# Designing a minibinder against a fish metalloendopeptidase

The target was a metalloendopeptidase from Neopterygii, a group of ray-finned fishes. Its binding site combined an exposed strand edge, a neighboring helical face and several loops.

Target sequence: MLAAFKMISDQTCILFHEYTNEMNYIEFISGTGCASYVGFQGGAQPLYFGRGCNVGNLCHELMHALGLHHEHTQPDRDQFVTIQWDNVVSGKEDNFKVKEGDTQDLPYDYDSIMHYGMYYFSSNRNPTIDSKKSGVQIGQRNHLSPLDIARLNKLYQCE

Starting binder, 79 residues: GSSLNYDIEMRMIKEERRRSPDGDVEIIRRTFVLEMTSEDGREVLWIEMTITIERRSGRVEAYVRLRRLSEEEAARLLS

Predicted structure:
């Protein structure tokens, strides 16, 4: 969790604080990687995510919590990707619908940490999202792109 | 690698917005339920995440609270 906070805070005006007084619960995770068990034996204990957790996936969820949507749902997405509806798991179609909002005058970002990968929610191992630009990869979870940072800074008016 | 990753699905269940009486601080509180499924699909972990965002001119502070949920608690929150 702290590494994900730092990924955002290092390049924006957003400072994260973990609220320790509300962490009075037991998380049971043995051998699973993302979080550690902390028993009741000492009273209140904070929630810990273990070293095996993917920091980029946590950062992606923090971006959602900060108000960003998936990039493939931007109003202009159909200029940049094709949704292969026949390949989407039945019942998951809403995850591919355009959401209302604006692009904040920023270009579409194939490299966004908020972009789905090609096979996300695939029912049949075929792509659910094809990029219209050849040679690009989508679905990375390793870093905030320059445009991810710009979207956050614009949304929160960091200056 | 030897790390076990989780697939995370997040759903917002509540959002509250207000301003401080003097208008200097906007306060946004969002509550989410996270379904964390292990890569092998054998384990599911349910988490409630509450984020409180305090926006001031040129400064944003985000307070994050996490609470483990039982499957029954998660179902009630998502219903």
């Amino acid at each position: 969790m702290l590494a994900a906070f730092k990924m955002i805070s290092d390049q924006t005006c957003i400072l994260f604080h973990e609220y320790t007084n509300e962490m009075n619960y037991i998380e049971f995770i043995s051998g699973t990687g993302c979080a550690s068990y902390v028993g009741f034996q000492g009273g209140a204990q904070p929630l810990y995510f273990g070293r095996g957790c993917n920091v980029g996936n946590l950062c992606h969820e923090l971006m959602h919590a900060l108000g960003l949507h998936h990039e493939h749902t931007q109003p202009d997405r159909d200029q940049f990707v094709t949704i292969q509806w026949d390949n989407v798991v039945s019942g998951k179609e809403d995850n591919f619908k355009v959401k209302e909002g604006d692009t904040q005058d920023l270009p579409y970002d194939y490299d966004s940490i908020m972009h789905y990968g090609m096979y996300y929610f695939s029912s049949n191992r075929n792509p659910t999202i094809d990029s219209k630009k050849s040679g690009v990869q989508i679905g990375q979870r390793n870093h905030l792109s320059p445009l991810d940072i710009a979207r956050l800074n614009k949304l929160y008016q960091c200056e | 690698g030897s790390s076990l990753n989780y697939d995370i699905e997040m759903r917002m269940i509540k959002e509250e917005r207000r301003r401080s009486p003097d208008g200097d601080v906007e306060i946004i509180r969002r509550t989410f339920v996270l379904e964390m499924t292990s890569e092998d699909g054998r384990e599911v972990l349910w988490i409630e995440m509450t984020i409180t965002i305090e926006r001031r001119s040129g400064r944003v502070e985000a307070y994050v609270r996490l609470r483990r949920l039982s499957e029954e608690e998660a179902a009630r929150l998502l219903s």

The binder's fourth strand paired with the target backbone between target Cys13 and Tyr19, while its other strands lay against target Phe49, Glu61, Ala65 and Leu66. Every structure and binding outcome here came from computation, not experiment.

Each trial mutated the baseline, meaning the best binder so far. Residues belong to the binder unless marked as the target's.

## The N-terminal loop and the patch around target Phe49

Trial 1 modeled p.Leu4Asn/p.Tyr6Met/p.Val44Thr/p.Leu45Met. In the N-terminal loop, Leu4 had rested on target Thr32 and Tyr6 had grazed target Cys34 and Asn57, while Val44 and Leu45, in the third strand, had no stable partners. The set was predicted to enhance binding and became the baseline.

The binder shifted, setting Met45 against target Phe49 and Glu39 against target Gly50. Asn4, Met6 and Thr44 brushed target Arg51, Gly52 and Phe49, respectively. Flexible methionine may have suited the aromatic ring, although no mutation was tested alone.

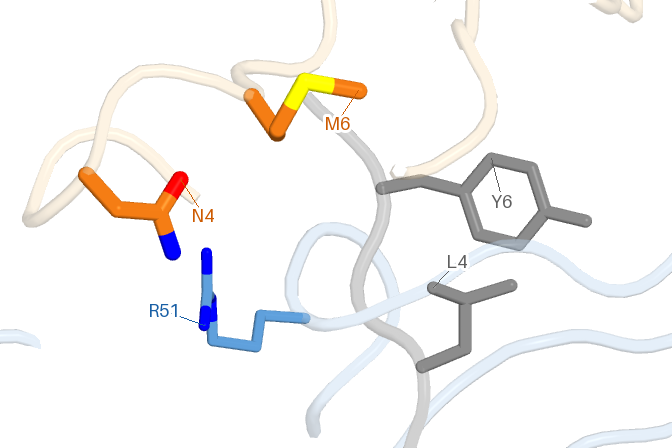
Mutations p.Leu4Asn/p.Tyr6Met near target Arg51, with the old binder laid onto the new pose, old side chains gray, new ones orange and target residues blue. Throughout, dashed lines are the polar contacts of just the one model drawn; some don't hold up in repeat predictions, and the text doesn't count them.

Trial 2 evaluated p.Glu39Tyr/p.Arg67His. Loop residue Glu39 had lain against target Gly50, and fourth-strand Arg67 against target Asn24. The result was predicted to bind about as tightly as the baseline, which was retained. Tyr39 kept the glycine contact and His67 had no lasting partner, suggesting that the arginine's contact mattered little.

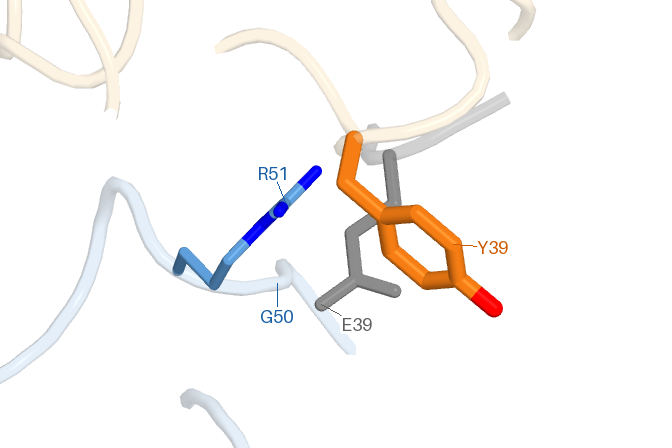
Mutation p.Glu39Tyr beside target Gly50 and Arg51.

## The paired strand and the binder's loops

Trial 3 introduced p.Ile8Thr/p.Val60Tyr. Loop residue Ile8 had touched target Gly52 and Glu61. Val60, in the fourth strand, had nestled among target Cys13, Ile14 and Tyr156, with backbone hydrogen bonds to target Cys13 and Leu15. In short, the prediction was worse binding, and the pair was dropped.

Thr8 only skimmed its partners, Tyr60 lost target Cys13, and Arg55 came away from target Tyr156. Tyrosine may have been too bulky for the end of the strand pairing, or threonine too small and polar to replace isoleucine.

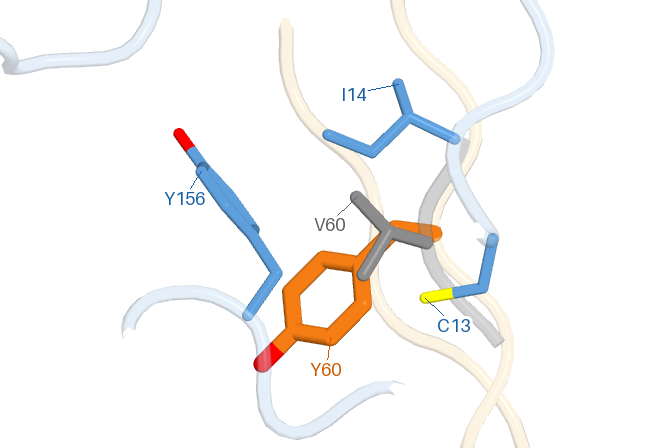
Mutation p.Val60Tyr among target Cys13, Ile14 and Tyr156.

Trial 4 made two loop changes, p.Ser3Val/p.Glu43Asp. Ser3 had made no consistent contact, and Glu43 had just reached target Leu47 and Phe49. The pair made little difference to predicted binding and was not kept. Neither new residue engaged the target, so both positions were probably peripheral.

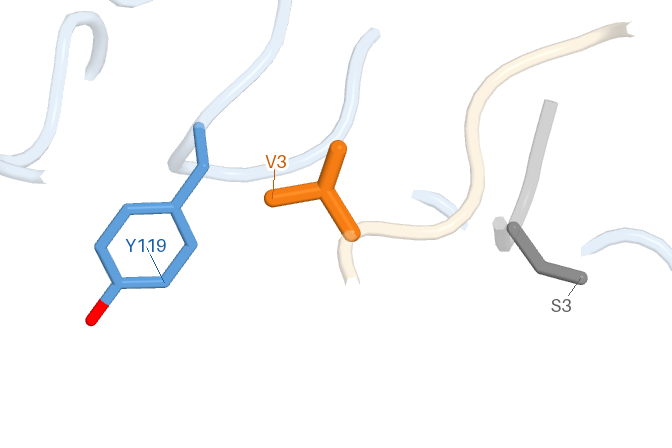
Mutation p.Ser3Val near target Tyr119, with the old binder laid onto the new pose.

Trial 5 modeled p.Asp7Tyr/p.Ala62Ser. Loop residue Asp7 had lacked a regular partner, whereas Ala62 had sat on target Phe16, its backbone paired with target Leu15 and His17. The changes appeared to impair computed binding and were discarded.

Ser62 preserved those contacts and Tyr7 reached target Tyr120 and Phe121, although Glu39 left target Gly50. The contacts alone did not explain the decline, but a hydroxyl against a hydrophobic ring may have been costly.

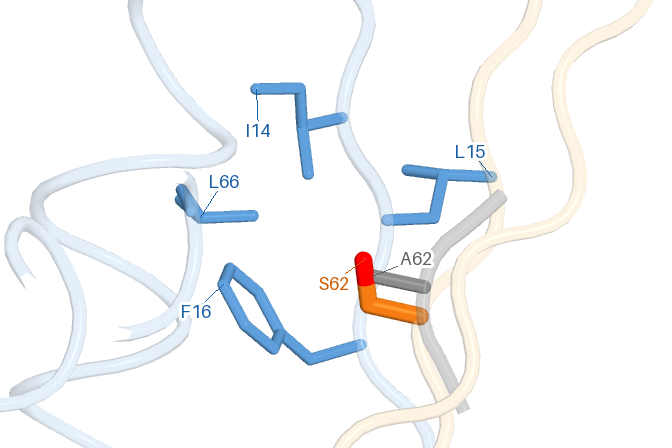
Mutation p.Ala62Ser with target Ile14, Leu15, Phe16 and Leu66.

## Around target Glu61 and Phe28

Trial 6 evaluated p.Met10Phe/p.Leu66Met/p.Arg67Lys/p.Ser70Thr. Met10, in the first strand, had covered target Glu61, His64 and Ala65. In the fourth, Leu66 had met target Met1 and Arg67 target Asn24, while loop residue Ser70 had been free. Predicted binding was about as tight as before, so the baseline stood.

Phe10 retained only target Glu61, Met66 added target Phe28, Lys67 grazed target Glu22 and Thr70 stayed free. Gains and losses may have canceled.

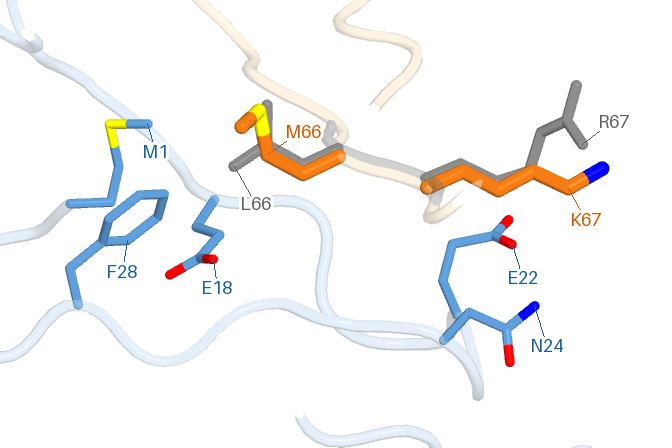
Mutations p.Leu66Met/p.Arg67Lys with target Met1, Glu22, Asn24 and Phe28.

Trial 7 introduced p.Met10Gln/p.Leu66Phe, again replacing the methionine over target Glu61, His64 and Ala65 and the leucine beside target Met1. The computed verdict was likely better binding, and both mutations were carried forward.

Gln10 hydrogen-bonded to the side chain and backbone of target Glu61. Phe66 lay against target Phe28 and made a backbone hydrogen bond to target Asn21, while Met6 gained target Tyr120. An amide donor plausibly suited the carboxylate, and one aromatic ring the other, but their shares could not be separated.

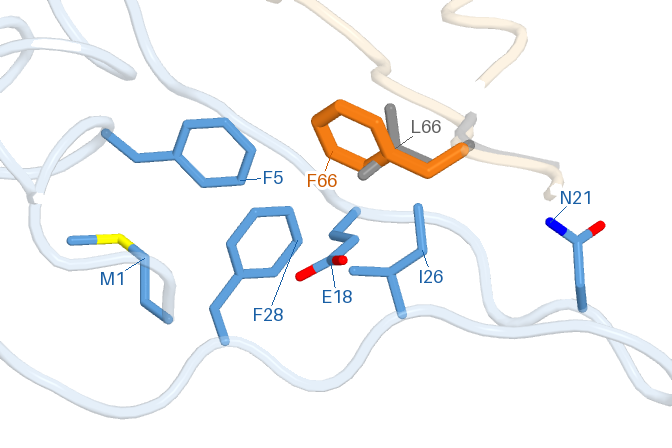
Mutation p.Leu66Phe with target Met1, Asn21 and Phe28.

## The sheet and its flanking contacts

Trial 8 made p.Val64Leu/p.Arg65Tyr in the paired strand. Val64 had fitted against target Phe5 and Phe16, its backbone bonded to target His17 and Tyr19, and Arg65 had leaned on target Tyr19. By prediction, the pair probably impaired binding, and it was set aside.

Leu64 added target Leu62, and Tyr65 added target Thr20 and a hydrogen bond to target Asn21. However, Ile51 lost target Leu66 and Met36 lost target Cys53. The larger residues may have gained local contacts at the expense of the sheet's overall fit.

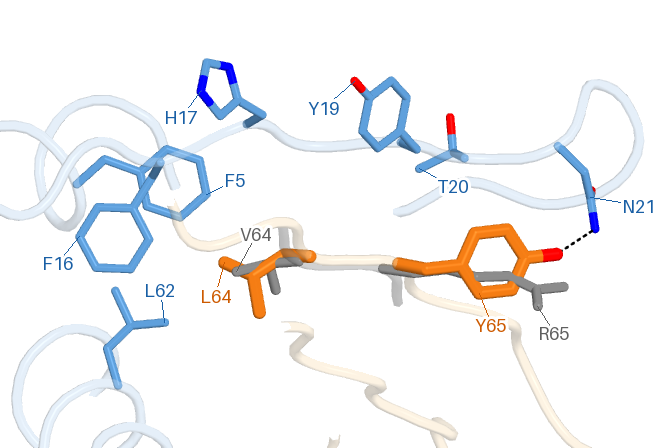
Mutations p.Val64Leu/p.Arg65Tyr with target Phe5, Phe16, Tyr19, Asn21 and Leu62.

Trial 9 modeled p.Asn5Ile/p.Arg55Gly. Loop residue Asn5 had rested on target Tyr120, and third-strand Arg55 on target Tyr156. Modeled binding appeared weaker, and neither mutation was kept.

The binder moved, leaving Ile5 in faint contact with target Asn57 and Gly55 without a partner. Met6 also lost target Tyr120. Giving up packing on both tyrosines was a plausible cause, and glycine may also have loosened the strand.

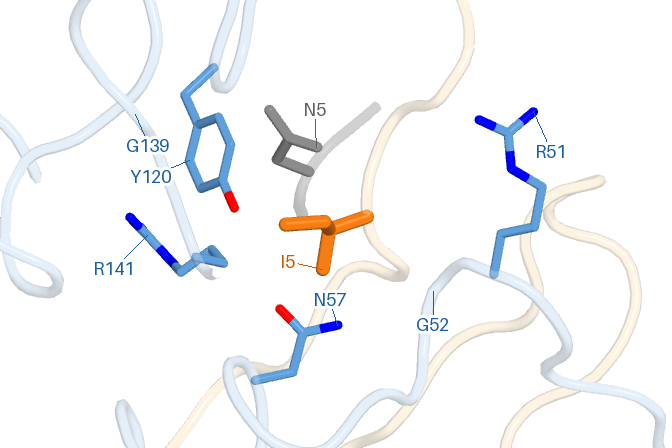
Mutation p.Asn5Ile with target Arg51, Asn57 and Tyr120.

Trial 10 evaluated p.Ser38His/p.Phe66Tyr. Loop residue Ser38 had touched target Phe49, and Phe66 had engaged target Phe28 and Asn21. The result was predicted to be a far looser binder than the baseline and was rejected.

In a shifted pose, His38 met target Thr32 and Tyr66 met target Met1, while the N-terminal loop lost its packing on target Tyr120 and Gly52. Either an added hydroxyl near a hydrophobic patch or histidine's bulk could have displaced the binder.

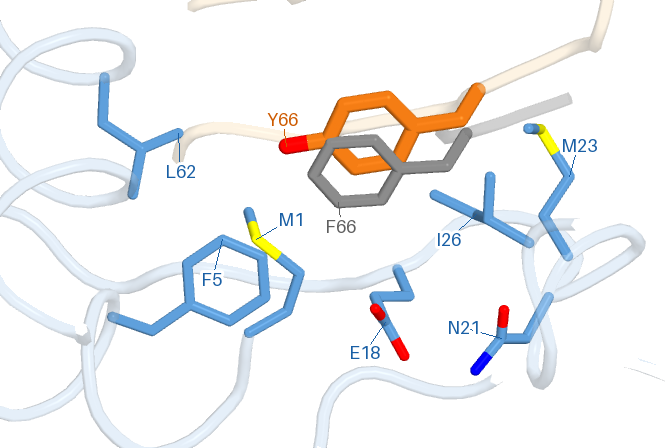
Mutation p.Phe66Tyr with target Met1, Phe5, Asn21 and Ile26.

Trial 11 introduced p.Gln10His/p.Arg65Tyr. Gln10 had hydrogen-bonded to target Glu61, and Arg65 had lain along target Tyr19. In brief, the prediction was no real change, and the baseline stayed.

His10 still bonded to target Glu61 and also touched target His64, while Tyr65 contacted target Tyr19 and Asn21. Histidine apparently could fill glutamine's polar role. Tolerance of Tyr65 here also hinted that Leu64 had been the liability in trial 8.

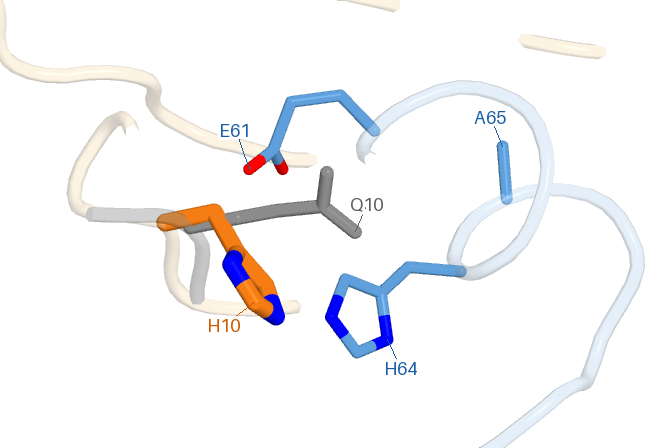
Mutation p.Gln10His with target Glu61, His64 and Ala65.

## Charged residues along the rim

Trial 12 made p.Glu39Arg/p.Arg68Ser. Glu39 had lightly touched target Arg51, and fourth-strand Arg68 had packed against and hydrogen-bonded to target Ser36. The pair was expected to impair binding and was dropped.

Arg39 found no stable partner, Ser68 only brushed target Leu47, and the repositioned binder lost its packing on target Tyr120. Repulsion from target Arg51, the loss of Arg68's reach, or both may have been responsible.

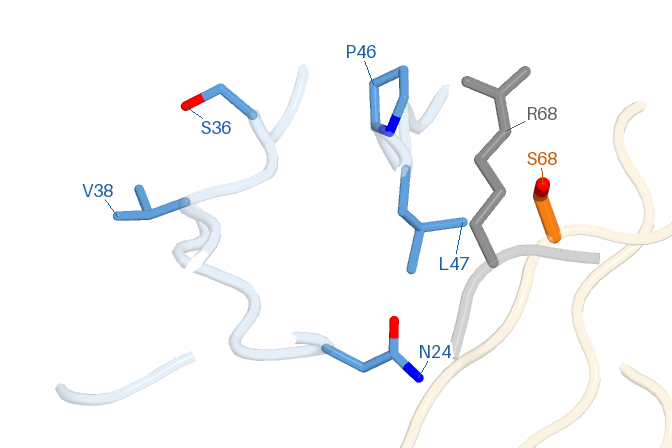
Mutation p.Arg68Ser with target Asn24, Ser36 and Leu47.

Trial 13 modeled p.Arg55Lys/p.Tyr63Asp. Arg55 had leaned on target Tyr156, and Tyr63, in the paired strand, had covered target His17 and Tyr19. The mutations appeared to weaken predicted binding and were not adopted.

Lys55 kept its partner, but Asp63 scarcely reached either ring, and Met6, Ile8 and Met36 each lost a contact. Aspartate, being short and a poor strand former, was the likelier cause, though it was not tested alone.

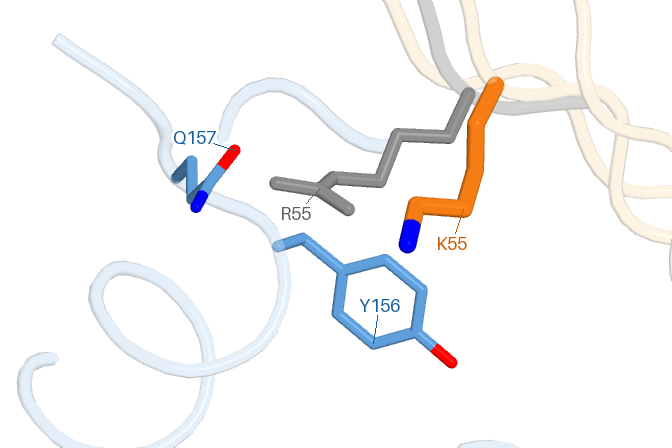
Mutation p.Arg55Lys beside target Tyr156 and Gln157.

Trial 14 evaluated p.Thr37Val/p.Glu61Asp. Second-strand Thr37 had made no lasting contact, and the binder's own Glu61, in the paired strand, had hydrogen-bonded to target His17. The result was predicted to be a tighter binder and became the baseline.

Asp61 kept that bond and also packed against the histidine, while Val37 skimmed target Phe49 and Gly50. Asp7 gained hydrogen bonds to target His60 and Tyr120, although Arg68 lost its bond to target Ser36. The shorter acid may have fitted more snugly, and valine may have steadied its strand.

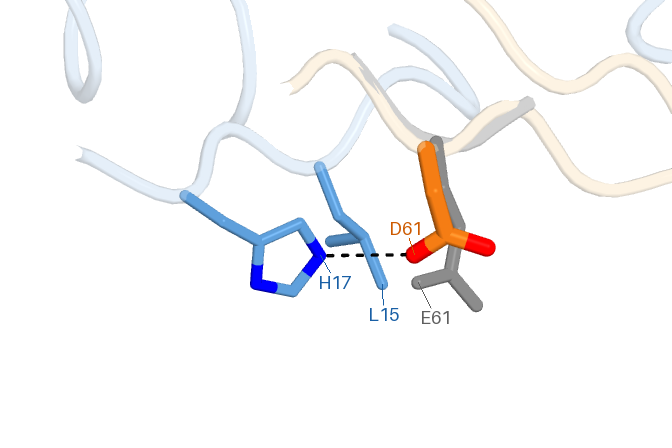
Mutation p.Glu61Asp beside target Leu15 and His17.

## The helical face at target Ala65 and Leu66

Trial 15 introduced p.Ile51Phe/p.Arg68Met. Third-strand Ile51 had sat on target Ala65 and Leu66, and Arg68 on target Tyr37. The computed answer was likely worse binding, so the baseline remained.

Phe51 added target Phe16 and Leu62, and Met68 lay on target Ile26 instead. These contacts offered no clear explanation. The ring may have crowded the interface, or arginine may have mattered at position 68, as trial 12 also suggested.

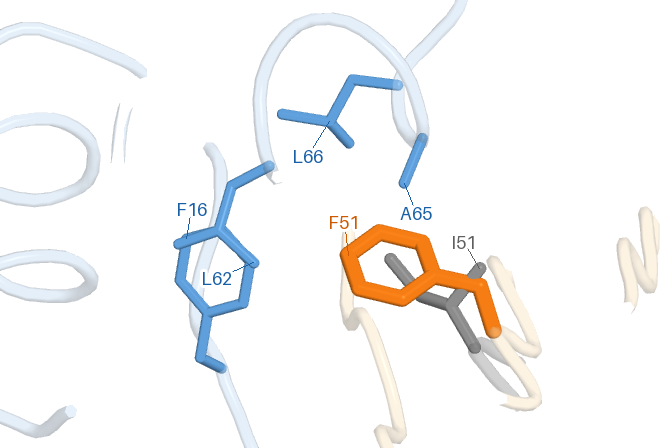
Mutation p.Ile51Phe among target Phe16, Leu62, Ala65 and Leu66.

Trial 16 made p.Asn5Gln/p.Met49Phe. Asn5 had grazed target Arg51 and Tyr120, and third-strand Met49 had just reached target Glu61, Leu62 and Ala65. The pair probably made no difference to modeled binding and was not kept.

The Gln5 backbone bonded to target Tyr120 and Phe49 settled on target Ala65, but Ile51 lost target Leu66. The exchange may have been roughly even.

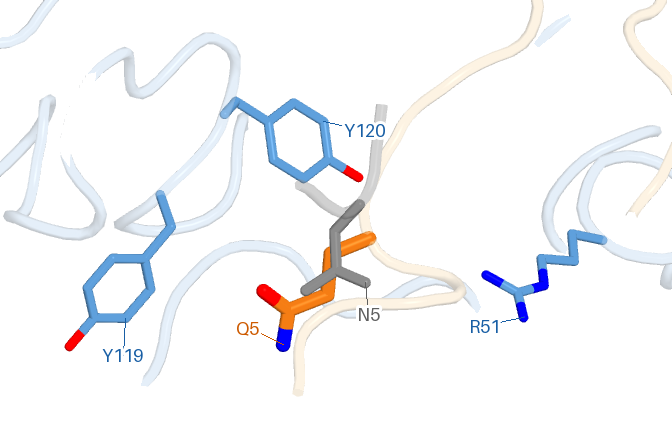
Mutation p.Asn5Gln with target Arg51, Tyr119 and Tyr120.

## The interface as a whole

The best design came from trial 14 and carried p.Leu4Asn/p.Tyr6Met/p.Met10Gln/p.Thr37Val/p.Val44Thr/p.Leu45Met/p.Glu61Asp/p.Leu66Phe. It was predicted to bind far better than the starting binder, with a confidently modeled interface.

Final binder: GSSNNMDIEQRMIKEERRRSPDGDVEIIRRTFVLEMVSEDGRETMWIEMTITIERRSGRVDAYVRFRRLSEEEAARLLS

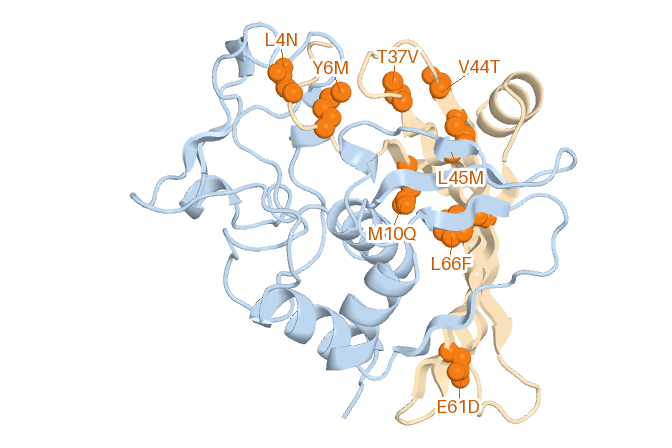
The final complex, with the target pale blue, the binder pale orange and side chains that differ from the start as orange spheres.

The predictions favored a fourth strand paired with the target's strand edge, with compact hydrophobic Val60, Ala62 and Val64 against target Ile14, Phe16 and Phe5. Alongside them, they favored a short acid at 61 and an aromatic ring at 63 for target His17, and phenylalanine at 66 for target Phe28.

Elsewhere, the preferred binder offered target Glu61 a hydrogen-bonding side chain at 10 and isoleucine at 8. It placed Met45 on target Phe49, Ile51 on the helical face, and arginines at 55 and 68 on target Tyr156 and Tyr37. Asp7 bonded to target His60 and Tyr120 and formed a salt bridge with target Arg141.

Because mutations always came in groups, the warnings remained inferences. The predictions disfavored designs with extra bulk at binder positions 38, 51, 60 or 64, hydroxyls at 8, 62 or 66, or much shorter side chains at 55, 63 or 68. They favored preserving the fit of the whole sheet and its loops over simply adding local contacts.